Student: The site on this NirD/YgiW/YdeI family stress tolerance protein from Alcanivorax mixes histidines, charged side chains and leucines. How does a nanobody satisfy the polar groups while covering the greasy ones?

Target: MKTLMAAALLILAASASADSDMLHSSADISAHTAAGTPVQLKGEILQSLGNDRYLLRDREGRIEIQLPGKLTAGQTLDPGTRLTISGEVEQTSTHPRVDAHKLHSLKSAINPASSTISY

Starting nanobody: QVQLVESGGGLVQAGGSLRLSCTASGYTLRGFSLAWYRQAPGKERELVAAISISGRTNYADSVKGRFTISRDNTKNTVSLQMDSLKPEDTAVYYCNAVENDYDDFTRTEFWGQGTQVTVSS

Predicted complex (target, then binder):
Amino acid sequence: MKTLMAAALLILAASASADSDMLHSSADISAHTAAGTPVQLKGEILQSLGNDRYLLRDREGRIEIQLPGKLTAGQTLDPGTRLTISGEVEQTSTHPRVDAHKLHSLKSAINPASSTISY
Amino acid sequence: QVQLVESGGGLVQAGGSLRLSCTASGYTLRGFSLAWYRQAPGKERELVAAISISGRTNYADSVKGRFTISRDNTKNTVSLQMDSLKPEDTAVYYCNAVENDYDDFTRTEFWGQGTQVTVSS
Repeated sequence: MKTLMAAALLILAASASADSDMLHSSADISAHTAAGTPVQLKGEILQSLGNDRYLLRDREGRIEIQLPGKLTAGQTLDPGTRLTISGEVEQTSTHPRVDAHKLHSLKSAINPASSTISY
Repeated sequence: QVQLVESGGGLVQAGGSLRLSCTASGYTLRGFSLAWYRQAPGKERELVAAISISGRTNYADSVKGRFTISRDNTKNTVSLQMDSLKPEDTAVYYCNAVENDYDDFTRTEFWGQGTQVTVSS
């Protein structure tokens, strides 16, 4: 007895997870945001905080992220590195952070000194 | 000294509405996440509604669709519109404001004194 049920072939993976219930900005995350809330952030590393933690800046603010070394091949990320991550909100005893589960893109600061902004 | 002052509480019949307001003095709320909590006698304080710096909101399941939180940074105010009130909404309602500074990782938190809401059946 057979039944070829193949059909359905196609999966469409719109990898664009910019969707309704997911947060997309550091300004969306606060002390009142539920732990486990999904989030995707695109931004720039400002500094390493040690223990796989970093300060990330996006267009609307700053937030701490935890980015496990397995996602970066064990490398510490330099300031100026741009990346896109997704993960979930974690509420520590003092502040929220984002615990990254996926690294979608990573671009080194190839031209770090070319910023036109003076400080 | 920073103070959060709530207003708008009172007695209302079931099915009625109230609007709570919380205004800060001494500090701007612009950089703060804002929330309303409530505590009924013999129960733990619970989050009712919150609004982030960007204006994104979240609500306890028990109030979704009936309560609306909003903020007005120019008036330094957070508000809670409470519609279709039920006796189980009876509690003291507290305004809460939290700011996290990621340059030195400090947390600044303020609470209001609370305003009583009583919903009669």

Tutor: We can compare variants, each built on the best design so far. All structures and outcomes here are computed, not measured. Substitutions are always in the nanobody, whose numbering is sequential rather than antibody-specific.

Student: Rate threonine in place of Ser33, with histidine in place of Tyr102, for affinity.

Tutor: Strongly negative, by prediction. Ser33 in CDR1 hydrogen-bonds to the target's Ser30 and His32. Tyr102 in CDR3 lies against target Leu55, Arg62, Ile63, Glu64 and His95, and bonds to the Pro96 backbone. The variant has no reliable pose, so either substitution could be responsible.

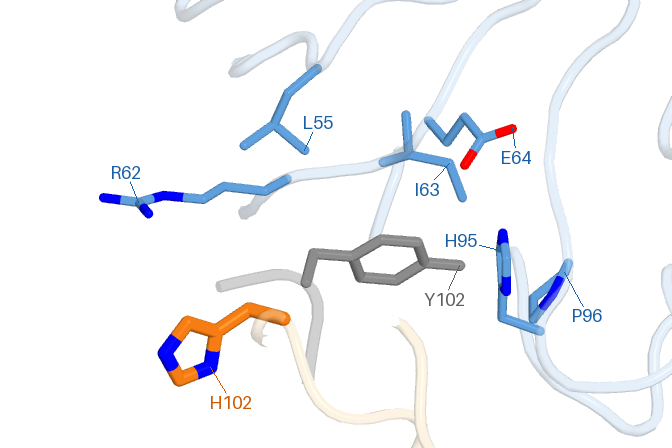
Histidine in place of Tyr102 near target Leu55, Arg62 and His95, overlaid on the earlier pose, with the old side chain gray, the new orange and target residues blue. The close-ups each come from a single predicted structure, whose polar contacts are dashed; the text counts only contacts that most of the models share.

Student: Are glycine in place of Arg56 and arginine in place of Asn58 a gain, a loss or neutral?

Tutor: A predicted loss. Arg56 in CDR2 covers the target's Leu23 and Asp28, while glycine only grazes Asp28. The pose shifts and Arg58 reaches the backbone of target His32, apparently without compensating.

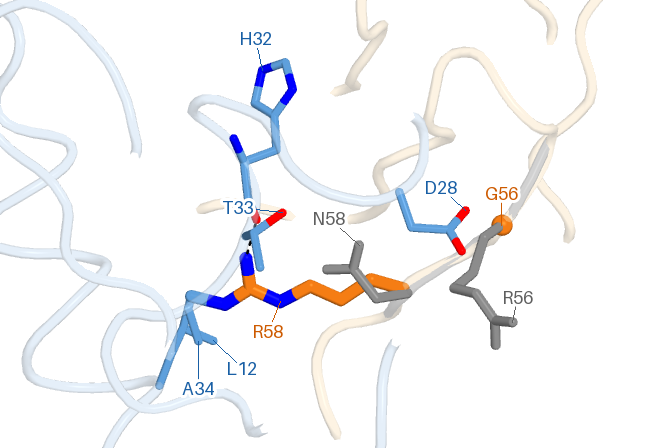
Glycine in place of Arg56 and arginine in place of Asn58, with target Asp28, His32 and Ala34.

Student: What consequence do methionine in place of Arg56 and phenylalanine in place of Val98 have?

Tutor: Modelled binding becomes much weaker, with no dependable pose. Val98 in CDR3 sits against the target's Ala31 and His32, where a ring might not fit, though the contact at 56 may suffer too.

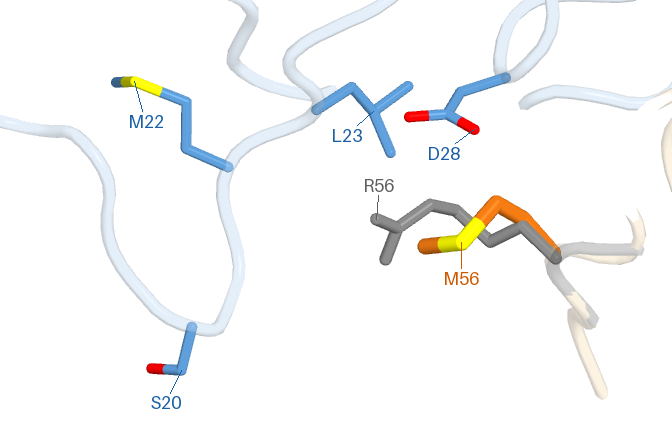
Methionine in place of Arg56, overlaid on the earlier pose near target Leu23 and Asp28.

Student: Would aspartate in place of Ser33, asparagine in place of Ser52 and valine in place of Arg56 tighten or loosen the grip?

Tutor: Loosen it greatly, the prediction says, and no convincing pose emerges. Ser52 and Arg56 both touch the target's Asp28, so that patch and Ser33's hydrogen bonds are put at risk together.

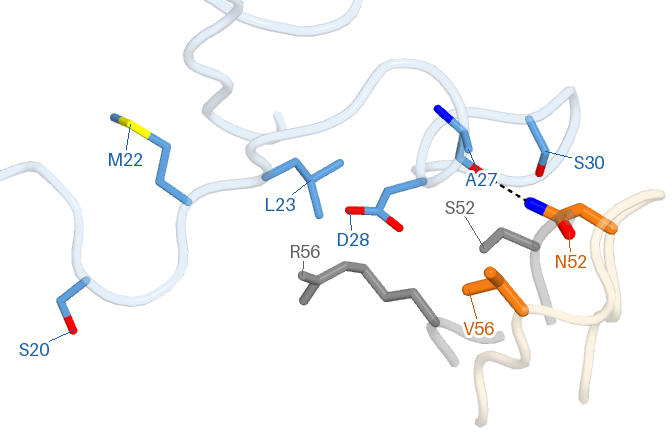
Valine in place of Arg56 and asparagine in place of Ser52, near target Leu23, Ala27 and Asp28.

Student: Is binding better with serine in place of both Ile53 and Tyr102?

Tutor: No, it is predicted to be worse. Position 53 only brushes the target's Ala27 either way, but Ser102 keeps just target Arg62 from the tyrosine's broad footprint. Losing the ring is the likelier cause.

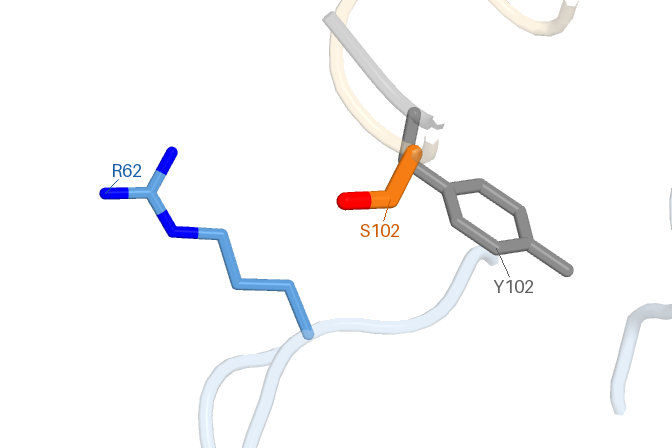
Serine in place of Tyr102, with target Arg62.

Student: How do you rate proline in place of Leu34, with valine in place of Tyr102?

Tutor: Very negative in the model. Val102 also retains only the target's Arg62. Position 34 hardly meets the target, but neighbouring Ser33 loses its side-chain hydrogen bonds, perhaps because proline distorts the backbone.

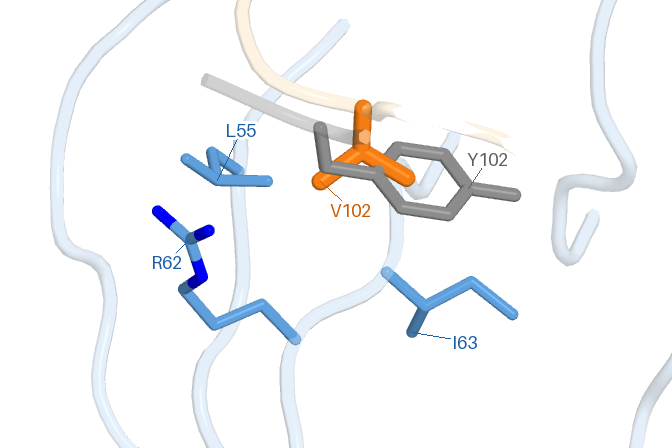
Valine in place of Tyr102, with target Leu55, Arg62 and Ile63.

Student: How would you label tyrosine in place of Arg56, arginine in place of Glu99 and isoleucine in place of Asn100?

Tutor: A predicted gain, and all three carry forward. Tyr56 still covers the target's Leu23 and Asp28, and position 99 has no steady contact before or after. Ile100 gives up a hydrogen bond to the backbone of target Thr94 but stays against His95, while Tyr102 loses touch with target Glu64 and His95. Nonpolar packing may suit these spots, but the contacts don't explain the gain.

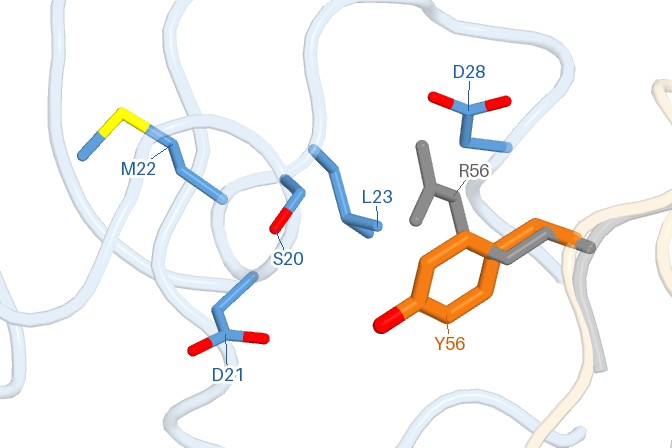
Tyrosine in place of Arg56, with target Leu23 and Asp28.

Student: What follows from tyrosine in place of Leu34 and aspartate in place of Ser54?

Tutor: Predicted binding becomes far weaker. Ser54 in CDR2 hydrogen-bonds to the target's Asp28 and the Ala27 backbone. Aspartate loses those bonds and sets one negative charge beside another, which probably repels. Tyr34 remains marginal to the interface, though Ser33 loses its bond to target Ser30.

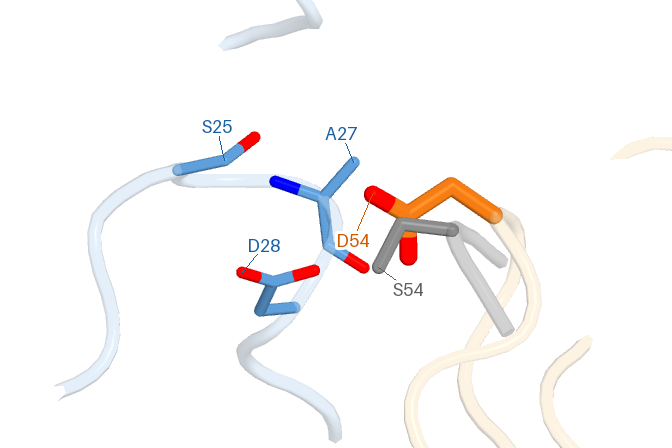
Aspartate in place of Ser54, with target Ala27 and Asp28.

Student: Do leucine in place of Ala35 and aspartate in place of Asn96 tighten the grip or loosen it?

Tutor: They are expected to loosen it sharply, leaving no trustworthy pose. Ala35 rests against the target's His32 and Asn96 hydrogen-bonds to it. Extra bulk or a buried charge could spoil that pocket.

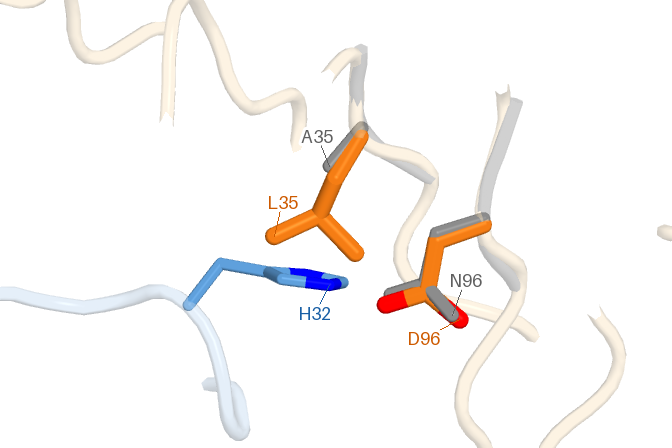
Leucine in place of Ala35 and aspartate in place of Asn96, overlaid on the earlier pose around target His32.

Student: Is binding better after alanine in place of Ser52 and threonine in place of Ile53?

Tutor: Better, yes, by prediction, and both are kept. Ala52 stays against the target's Asp28 but drops a hydrogen bond that serine was making to the Ala27 backbone. Thr53, like isoleucine, only grazes Ala27. A polar group may be more comfortable there, but no new contact accounts for the result.

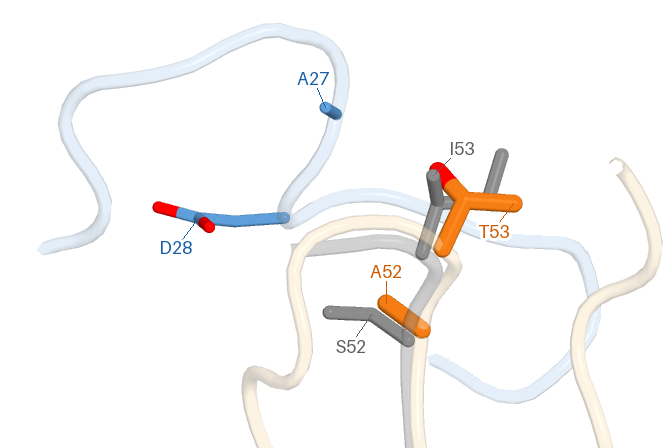
Alanine in place of Ser52 and threonine in place of Ile53, with target Ala27 and Asp28.

Student: Rate histidine in place of Tyr56, with leucine in place of Ile100.

Tutor: Negative, most likely. His56 keeps the target's Leu23 and Asp28, and Leu100 touches target Pro96 as well as His95. The contacts offer no clear reason for the predicted decline.

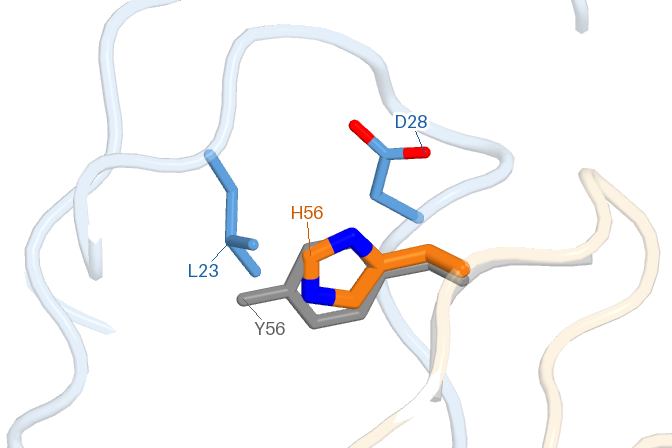
Histidine in place of Tyr56, with target Leu23 and Asp28.

Student: Gain, loss or neutral for glutamine in place of Asn58 and leucine in place of Val98?

Tutor: A large computed loss. The pose moves, and Gln58 bonds to the backbone of the target's His32, while Leu98 loses His32 and keeps only Ala31. Either longer side chain might push the nanobody out of position.

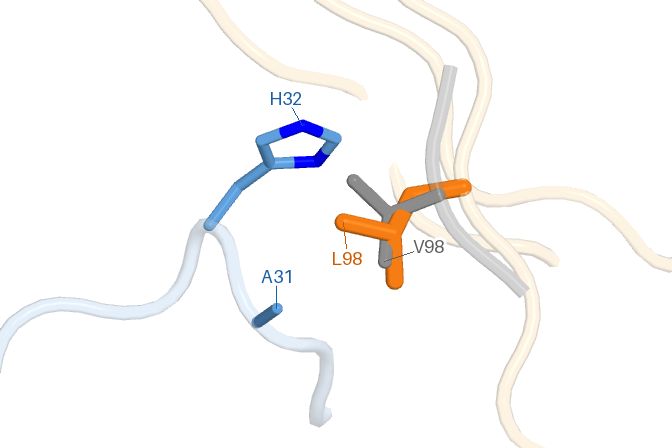
Leucine in place of Val98, with target Ala31 and His32.

Student: What do serine in place of the nanobody's Thr28 and arginine in place of Tyr56 do?

Tutor: Predicted binding is about unchanged, so Thr28 and Tyr56 stay. Position 28 has no steady contact, and arginine covers the target's Leu23 and Asp28 as tyrosine does. This suggests the earlier gain owed more to position 99 or 100.

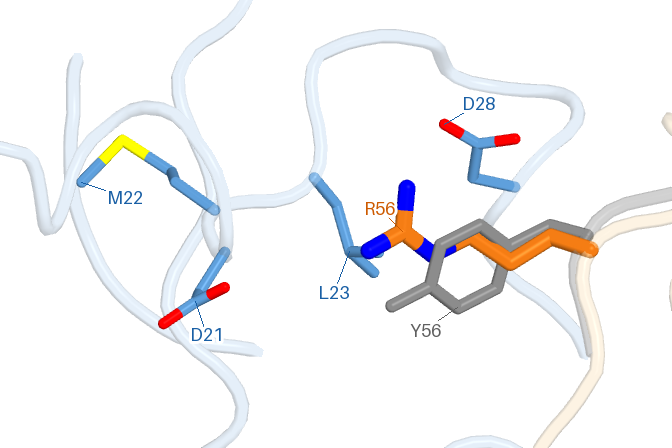
Arginine in place of Tyr56, with target Leu23 and Asp28.

Student: Would proline in place of Ser33 and methionine in place of Val98 tighten or loosen the hold?

Tutor: Loosen it, in the model. Proline touches the target's Ser30 but lacks serine's hydrogen-bonding hydroxyl, and Met98 keeps target Ala31 while losing His32. Both substitutions thus remove contacts with that histidine, and Arg107 also lets go of target Thr94.

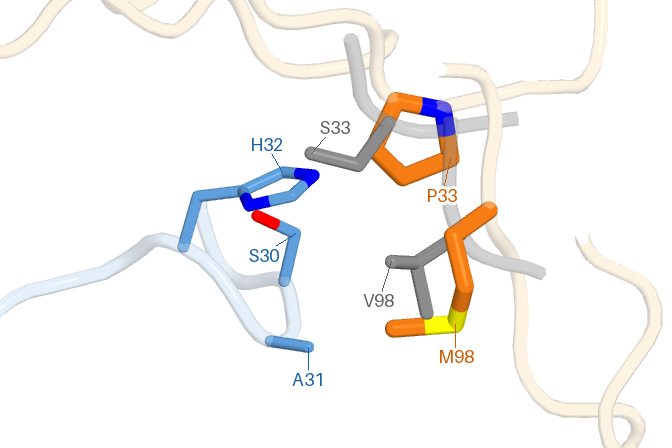
Proline in place of Ser33 and methionine in place of Val98, with target Ser30, Ala31 and His32.

Student: Is binding better with lysine in place of Phe105 and isoleucine in place of Arg107?

Tutor: No, it is predicted to be much worse, and the pose shifts. Phe105 in CDR3 lies against the target's Leu49 and His95, a surface that plausibly suits a ring, whereas lysine finds no lasting contact. Ile107 still touches target Thr94 but loses arginine's hydrogen bond to its backbone.

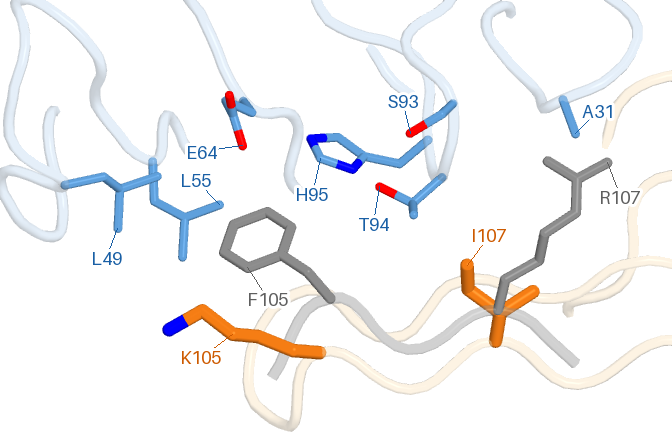
Isoleucine in place of Arg107 and lysine in place of Phe105, with target Leu49, Thr94 and His95.

Student: How do leucine in place of Tyr56 and arginine in place of Tyr102 rate?

Tutor: Negative, as computed. Leu56 keeps the target's Asp28 but loses Leu23. Arg102 gives up target Leu55 and Ile63 and brings its positive charge close to Arg62, probably an unfavorable pairing.

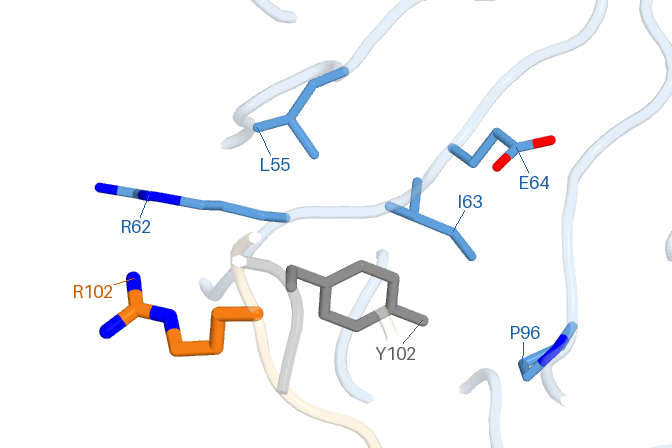
Arginine in place of Tyr102, with target Leu55, Arg62 and Ile63.

Student: How would you label valine in place of Ser33, aspartate in place of Ser54 and arginine in place of Asn96?

Tutor: A heavy predicted loss, with no credible pose. All three original residues hydrogen-bond to the target, Ser33 and Asn96 at His32 and Ser54 at Ala27 and Asp28. Their separate effects cannot be told apart.

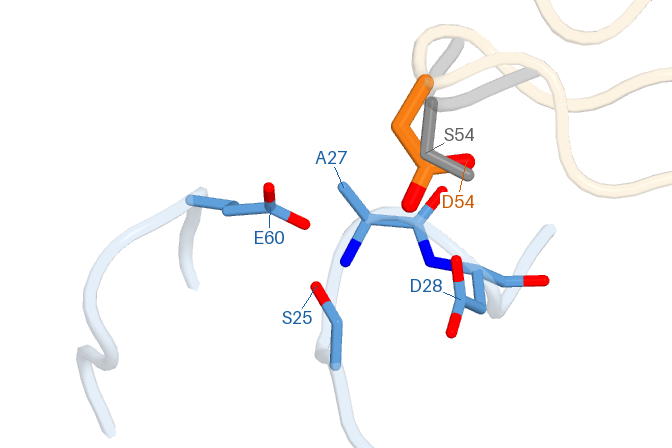
Aspartate in place of Ser54, overlaid on the earlier pose near target Ala27 and Asp28.

Student: Which design comes out best overall?

Tutor: The one carrying Ala52, Thr53, Tyr56, Arg99 and Ile100. It is predicted to bind far better than the start, with a confidently modelled interface.

Its sequence: QVQLVESGGGLVQAGGSLRLSCTASGYTLRGFSLAWYRQAPGKERELVAAIATSGYTNYADSVKGRFTISRDNTKNTVSLQMDSLKPEDTAVYYCNAVRIDYDDFTRTEFWGQGTQVTVSS

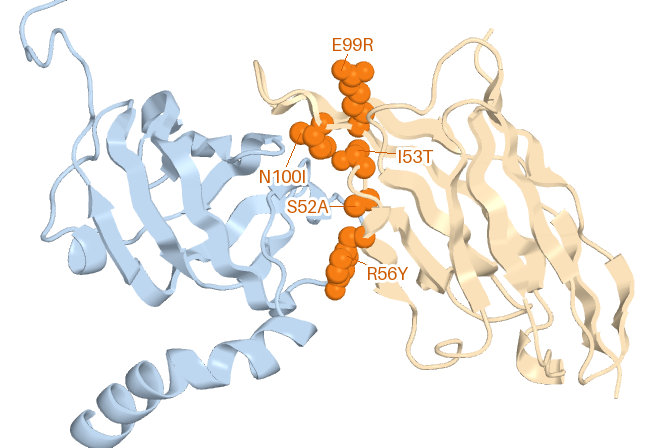
The whole final complex, with the target pale blue, the nanobody pale orange and side chains that differ from the start as orange spheres.

Student: So what does this target want from a binder?

Tutor: The predictions favor a close-fitting pocket around the target's His32, with hydrogen bonds from Ser33 and Asn96 and packing from Ala35, Tyr37, Ala50 and Val98. At target Ala27 and Asp28, they favor a small residue at 52 and serine at 54, with tyrosine or arginine at 56 reaching target Leu23.

In CDR3, they favor Ile100 against the target's His95, Tyr102 across Leu55, Arg62 and Ile63, and Phe105 on Leu49 and His95. Asp103 forms a salt bridge with target Arg62, and Arg107 bonds to the backbone of target Thr94.

Since substitutions came in groups, individual effects remain inferences. Still, the predictions argue against crowding the target's His32, giving up the rings at 102 and 105, or placing like charges beside the target's Asp28 and Arg62.